# A nanobody against an excisionase family protein from Rhodothermus marinus

The target, a DNA binding domain protein or possibly one domain of it: MLKAEKEQRLDPLLLTPREVCALLRIGRTTLWELRRRGLLRAVYVGRSPRFRREDVEQLVERLAVKSPIE

The starting nanobody: QVQLQESGGGLVQAGGSLRLSCAASRSSSRIVARNWYRQPPGMQRELVATIYSWGKERYADSVKGRFTISRDRARNTVYLQMNSLKPEDTGVYYCNALQIDPEDLGLEGYWGQGTQVTVSS

Folding the sequences together gives this model.
Amino acid sequence: MLKAEKEQRLDPLLLTPREVCALLRIGRTTLWELRRRGLLRAVYVGRSPRFRREDVEQLVERLAVKSPIE
Amino acid sequence: QVQLQESGGGLVQAGGSLRLSCAASRSSSRIVARNWYRQPPGMQRELVATIYSWGKERYADSVKGRFTISRDRARNTVYLQMNSLKPEDTGVYYCNALQIDPEDLGLEGYWGQGTQVTVSS
Repeated sequence: MLKAEKEQRLDPLLLTPREVCALLRIGRTTLWELRRRGLLRAVYVGRSPRFRREDVEQLVERLAVKSPIE
Repeated sequence: QVQLQESGGGLVQAGGSLRLSCAASRSSSRIVARNWYRQPPGMQRELVATIYSWGKERYADSVKGRFTISRDRARNTVYLQMNSLKPEDTGVYYCNALQIDPEDLGLEGYWGQGTQVTVSS
């Protein structure tokens, strides 16, 4: 079973799961939990999940707003 | 566990400059952001500057154009270059390092002990 064609890849602003883990400094289990809880949403290229870099960065920025100033 | 040590604080005249350093006890592969906060006398601690693991920098409006955050990965150290200092910049400056907690998926922080910056008029 051969898929001969790929959809045109988006701009290098899309990250693979491995690249997301490197950027967020997390493991694959933590990435799976982020997705399961709806905190990070994948887009698909075929069956392969990809993540918008902006969404990944914004996740961290939103979490940082809740940092302990209290 | 990462330990952070600030240095470089002191007394300086308005218009002067200081460079703060925040050394980490080890390179931590889990740190996603390094921050500087300050606490002016009698006021709440406030975020001053952030550098993320991917290199993006963020600044409080009150310090934009005057302060610069940077890092030296080889020395596990983050810096805050503070130029054109004003009396309003007086306070205790704290560095902080954040990671994503795998259990609750929020950010956890490690804090330094703080270094005093006093800007005289």

The site is largely helical. Target Leu23, Leu24, Ile26, Leu34, Leu39, Val60, Leu63 and Ala64 offer nonpolar surface, accompanied by the charged Arg25, Glu33, Arg37, Glu57 and Glu61. The nanobody meets them mainly through its three binding loops, CDR1, CDR2 and CDR3. Numbering runs sequentially along each chain and follows no antibody scheme.

Every structure here is predicted and every outcome is inferred from those structures; nothing is measured. Each round edits the reference, meaning the best nanobody so far, and edited residues always belong to the nanobody.

## The CDR1 edge and the CDR3 contacts

Round 1 puts alanine in place of Ser29 and glutamine in place of Ile31, two CDR1 residues that only graze target Arg25. The pair is predicted to be harmless, with no gain, and the reference stays. Both replacements remain marginal to Arg25, which suggests that neither original side chain contributes much.

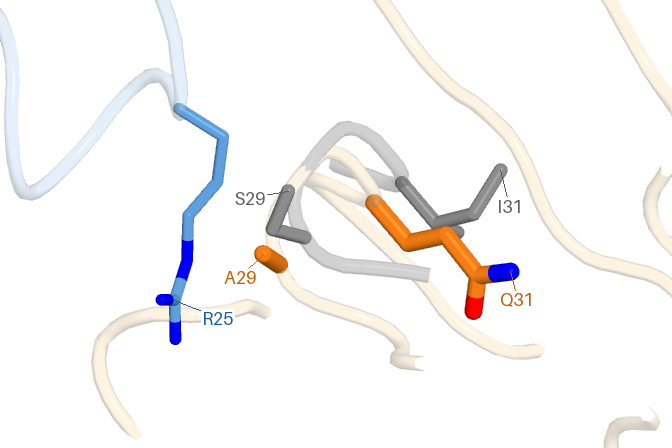
Alanine in place of Ser29 and glutamine in place of Ile31 near target Arg25, with old side chains gray, new ones orange and target residues blue. Here and below, any dashes link polar atoms that lie close in one sampled model; a bond that most other predictions lack is treated as absent in the text.

Round 2 tries methionine in place of Leu98, asparagine in place of Gly106 and phenylalanine in place of Leu107. Leu98 has no stable contact, Gly106 brushes target Leu63, and Leu107 rests on target Leu63 and Ala64. The set is predicted to be harmful and is dropped. Met98 reaches target Ala64, Phe107 adds target Val60, and binder Ser29 gains a backbone hydrogen bond to target Arg25. However, Asn106 holds no contact and binder Leu105 loses target Leu39, so the added packing may come at the cost of CDR3's fit.

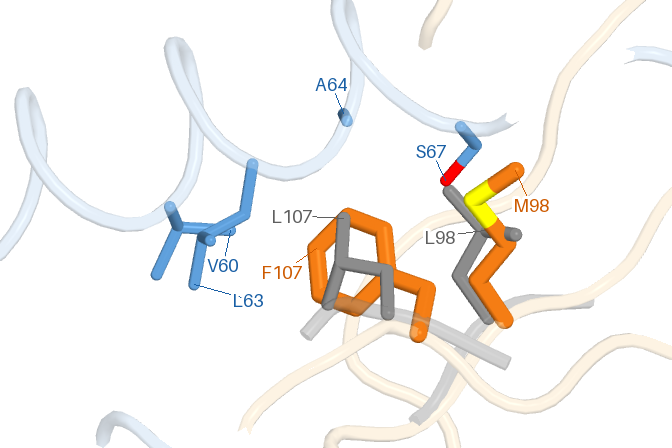
Phenylalanine in place of Leu107 and methionine in place of Leu98, with target Val60, Leu63, Ala64 and Ser67.

Round 3 combines serine in place of Ile100, which lies against target Leu24 and Ile26, with tyrosine in place of Leu107, the partner of target Leu63 and Ala64. These edits are predicted to be harmful and are discarded. The variant has no reliable binding pose. Adding hydroxyl groups at nonpolar contacts is a plausible cause, though the two edits cannot be separated.

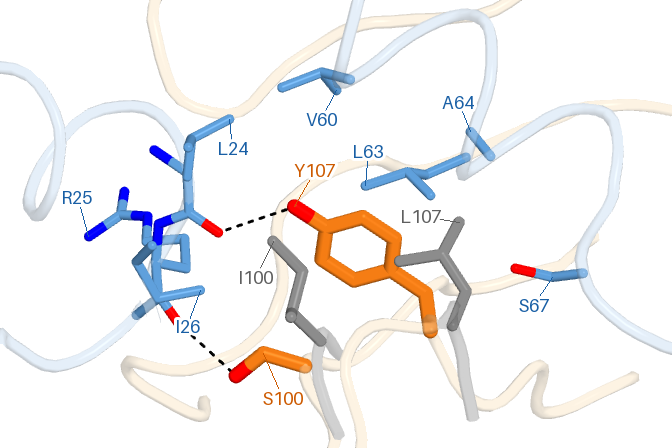
Serine in place of Ile100 and tyrosine in place of Leu107, with target Leu24, Ile26, Leu63 and Ala64.

Round 4 brings glutamate in place of Ser29 and threonine in place of Asp104, which lightly touch target Arg25 and Arg37, respectively. Predicted to be helpful, both edits enter the reference. The contacts stay faint and do not explain the gain. Glutamate might attract Arg25 at a distance, but neither edit is tested alone.

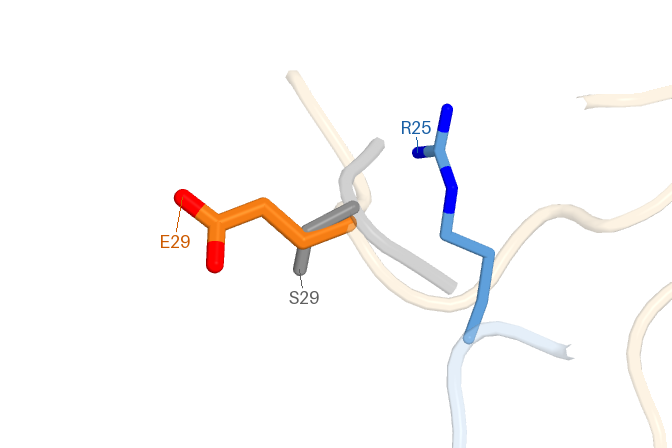
Glutamate in place of Ser29 beside target Arg25.

Round 5 makes a single edit, glycine in place of Arg30, another residue on the fringe of target Arg25. It is predicted to be harmful, so Arg30 stays. Gly30 keeps the same faint contact, and the cost may instead come from a more flexible CDR1.

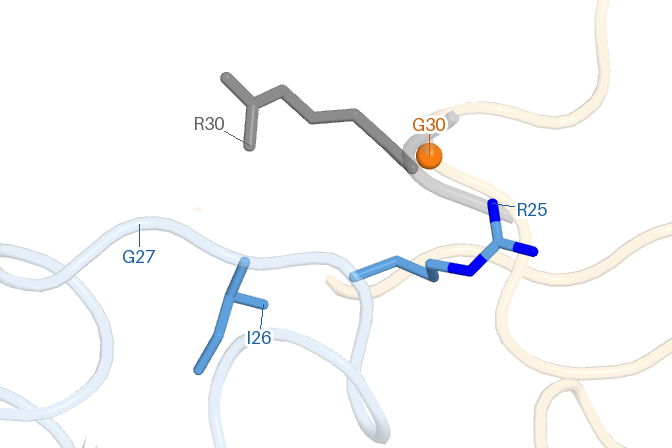
Glycine in place of Arg30, with target Arg25, Ile26 and Gly27.

Round 6 introduces lysine in place of Arg30, arginine in place of Gly106 and isoleucine in place of Leu107. The first two originals skim target Arg25 and Leu63, respectively, while Leu107 covers target Leu63 and Ala64. The combination is predicted to be very harmful and is not kept. Lys30 remains peripheral, Arg106 finds no lasting partner, and Ile107 loses Ala64. Poorer packing or the loss of glycine's backbone freedom could be responsible, as could the removal of Arg30.

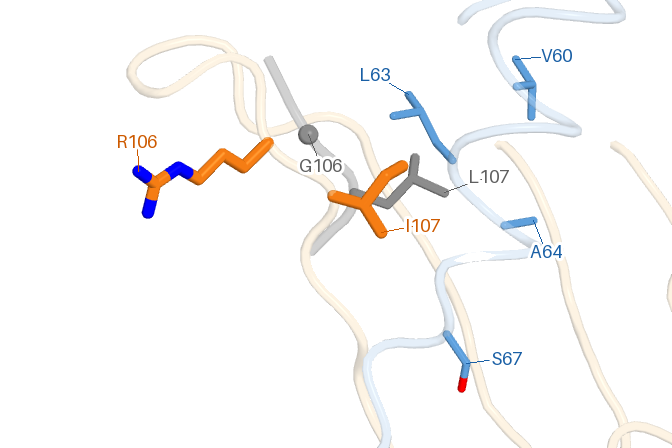
Isoleucine in place of Leu107 and arginine in place of Gly106, with target Val60, Leu63, Ala64 and Ser67.

## The surface around target Val60

Round 7 places leucine in place of Trp54, methionine in place of Ile100 and glutamate in place of Thr104. Trp54 spans target Leu23, Glu57 and Val60, Ile100 meets target Leu24 and Ile26, and Thr104 grazes target Arg37. Together the edits are predicted to be strongly harmful, and the reference stands. No dependable pose emerges, perhaps because two packing residues change shape at once.

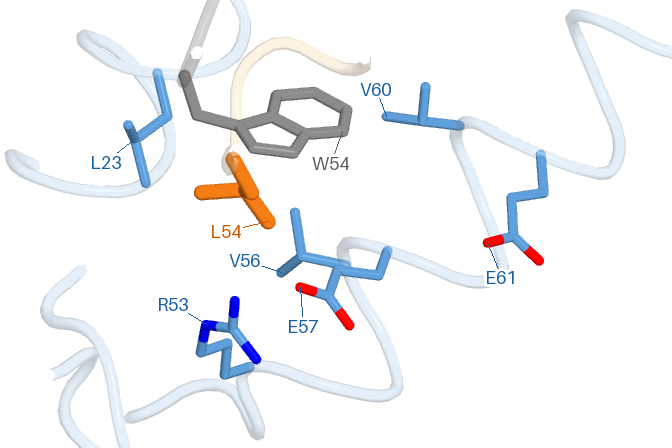
Leucine in place of Trp54, with target Leu23, Glu57, Val60 and their neighbors.

Round 8 tests isoleucine in place of Ala33, a CDR1 residue with no consistent target contact. This edit is predicted to be helpful and is carried forward. Ile33 reaches target Val60, and binder Ile100 now also meets target Leu63. The larger nonpolar side chain probably fills space that alanine leaves open.

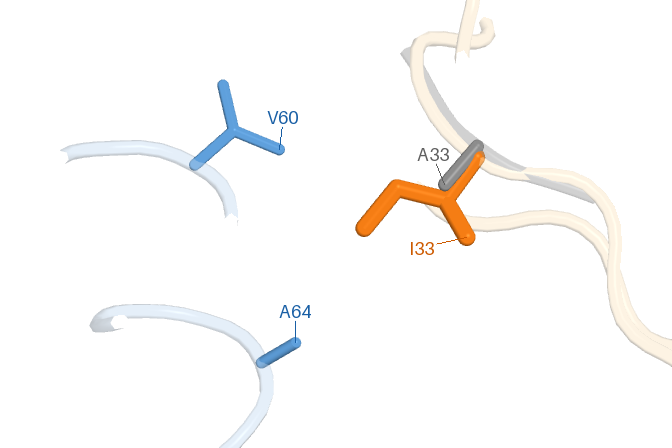
Isoleucine in place of Ala33, with target Val60 and Ala64.

Round 9 uses lysine in place of Tyr52, valine in place of Ile100 and phenylalanine in place of Leu105. On the target, Tyr52 contacts Val60 and Glu61; Ile100 contacts Leu24, Ile26 and Leu63; and Leu105 sits among Glu33, Leu34, Arg37 and Leu39. The trio is predicted to be very harmful and is set aside. The nanobody cannot be placed with confidence. Valine may be too short or phenylalanine too bulky, but no single edit can be blamed.

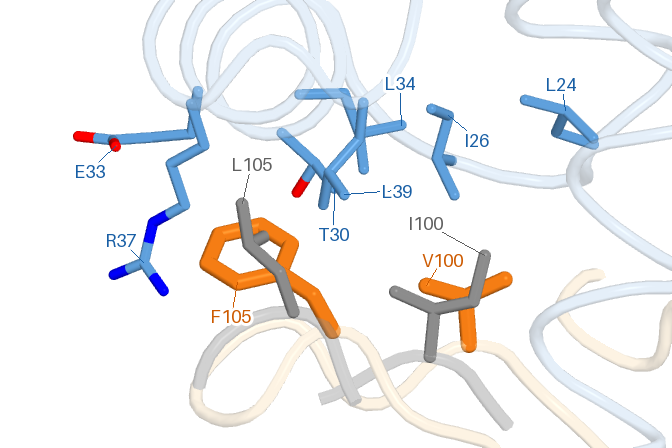
Phenylalanine in place of Leu105 and valine in place of Ile100, with target Leu24, Ile26, Leu34, Arg37 and Leu39.

Round 10 pairs serine in place of Glu29, which by now makes a backbone hydrogen bond to target Arg25, with leucine in place of Ile33, which rests on target Val60. The change is predicted to be harmless, leaving the reference as it is. Ser29 only brushes Arg25, and Leu33 only brushes target Val60 and Ala64. Neither of the closer contacts therefore seems essential.

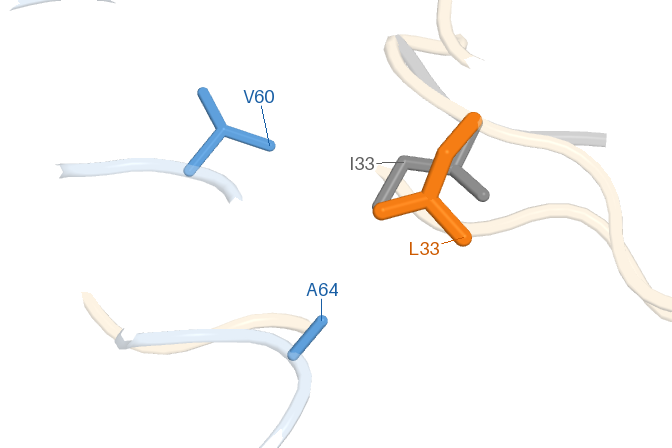
Leucine in place of Ile33, with target Val60 and Ala64.

Round 11 has isoleucine in place of Val32, valine in place of Ile33 and proline in place of Leu107. Val32 lies on target Leu24 and Val60, Ile33 on Val60, and Leu107 on target Leu63 and Ala64. This set is predicted to be harmless and is not adopted. Ile32 adds target Arg25, Val33 loosens from Val60, and Pro107 meets target Leu63, Lys66 and Ser67. Binder Arg45 also gains target Ile69, while binder Leu98 gains Ala64 and Ser67. The new packing may offset what is lost.

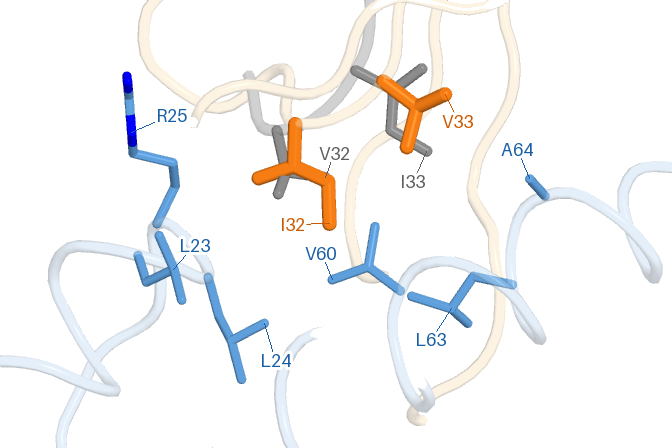
Isoleucine in place of Val32 and valine in place of Ile33, with target Leu24, Arg25, Val60 and Ala64.

## The target's charged residues

Round 12 examines isoleucine in place of Glu103, which scarcely reaches target Arg37. The edit is predicted to be harmless, and the reference is unchanged. A backbone hydrogen bond to Arg37 appears without evident benefit, and the acidic side chain seems dispensable.

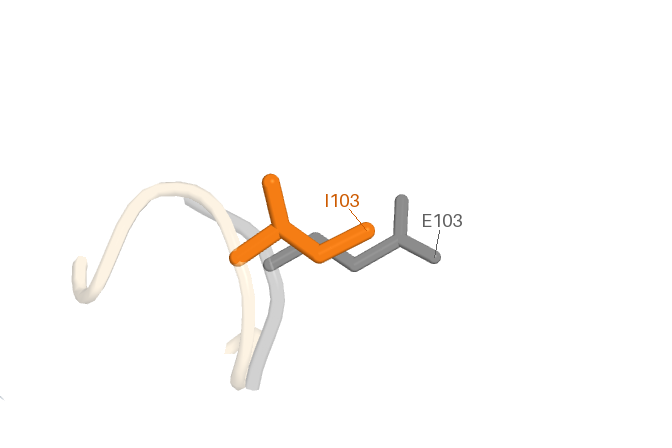
Isoleucine in place of Glu103, with no target residue close enough to draw.

Round 13 repeats isoleucine in place of Glu103, adding alanine in place of Ser28 and arginine in place of Tyr52. Glu103 and Ser28 skirt target Arg37 and Arg25, respectively, and Tyr52 lies against target Val60 and Glu61. The combination is predicted to be helpful, and all three edits join the reference. Arg52 forms a salt bridge with Glu61 as binder Lys56 loses its own, while Ala28 and Ile103 stay peripheral. Since Ile103 alone makes little difference, the new charge pair is an appealing explanation, though it is not isolated.

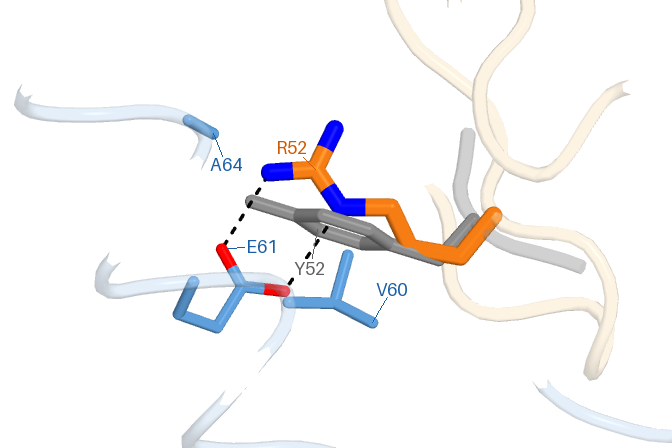
Arginine in place of Tyr52, with target Val60, Glu61 and Ala64.

Round 14 puts glutamate in place of Ile31, at the margin of target Arg25. Predicted to be harmless but no improvement, it is left out. Glu31 forms no salt bridge. Binder Trp111 gains packing and a hydrogen bond to the backbone of target Glu70, while binder Ser53 loses its packing on Arg25. An opposite charge nearby is apparently not enough to help.

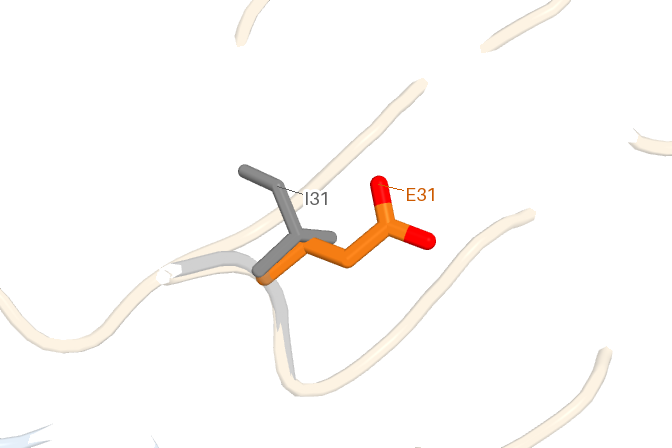
Glutamate in place of Ile31, with no target residue near enough to show.

## The CDR3 leucines

Round 15 tries tryptophan in place of Asn96, which grazes target Ile69, and glutamine in place of Leu105, which nestles among target Glu33, Leu34, Arg37 and Leu39. The pair is predicted to be severely harmful and is dropped. No trustworthy pose results. Polar glutamine may suit the target's leucines poorly, and tryptophan may crowd the base of CDR3.

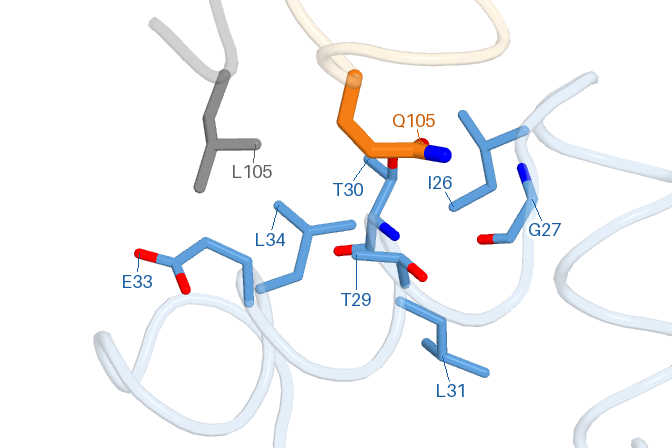
Glutamine in place of Leu105, overlaid on the reference pose, with target Thr30, Glu33, Leu34 and their neighbors.

Round 16 combines glutamate in place of Ile103, marginal to target Arg37, with glycine in place of Leu107, which covers target Leu63 and Ala64. These edits are predicted to be very harmful, and the reference holds. The pose shifts, Glu103 has no stable contact, and Gly107 hardly reaches Leu63. Packing on target Arg25 passes from binder Ser53 to binder Val32. Because position 103 matters little in round 12, losing the leucine is the likelier cause.

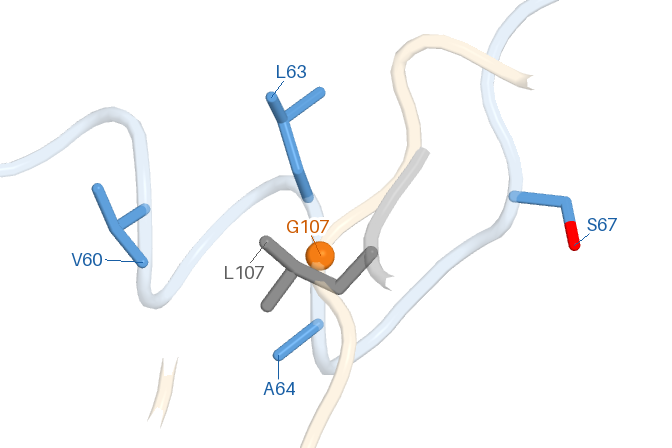
Glycine in place of Leu107, with target Val60, Leu63, Ala64 and Ser67.

## The whole interface

The best design overall is the reference from round 13: QVQLQESGGGLVQAGGSLRLSCAASRSAERIVIRNWYRQPPGMQRELVATIRSWGKERYADSVKGRFTISRDRARNTVYLQMNSLKPEDTGVYYCNALQIDPITLGLEGYWGQGTQVTVSS

It carries Ala28, Glu29, Ile33, Arg52, Ile103 and Thr104. Together these edits are predicted to be very helpful relative to the start, and the modelled interface is confident.

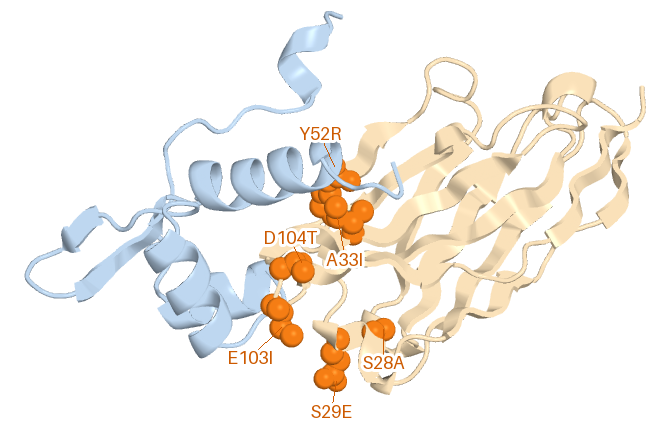
The final complex, with the target pale blue, the nanobody pale orange and side chains that differ from the start as orange spheres.

The predictions favor a binder that covers the target's nonpolar surface with well-fitted side chains. Binder Val32, Ile33 and Trp54 gather around target Val60, with isoleucine preferred to alanine at position 33. In CDR3, aliphatic residues carry the interface: Ile100 against target Leu24, Ile26 and Leu63, Leu105 against target Leu34 and Leu39, and Leu107 against target Leu63 and Ala64.

The favored polar contacts pair binder Arg52 with target Glu61, Trp54 with target Glu57, and Ser53 with the backbone of target Leu23. Binder positions 31 and 103 appear tolerant, whereas glycine at position 30 is disfavored despite its slight contact.

The predictions also disfavor every tested combination that replaces Trp54, Ile100, Leu105 or Gly106, or that puts an aromatic residue, isoleucine or glycine at position 107, although proline is tolerated there alongside other edits. These warnings come from grouped edits, so they argue for preserving the shape and nonpolar character of these contacts without showing that each residue is irreplaceable.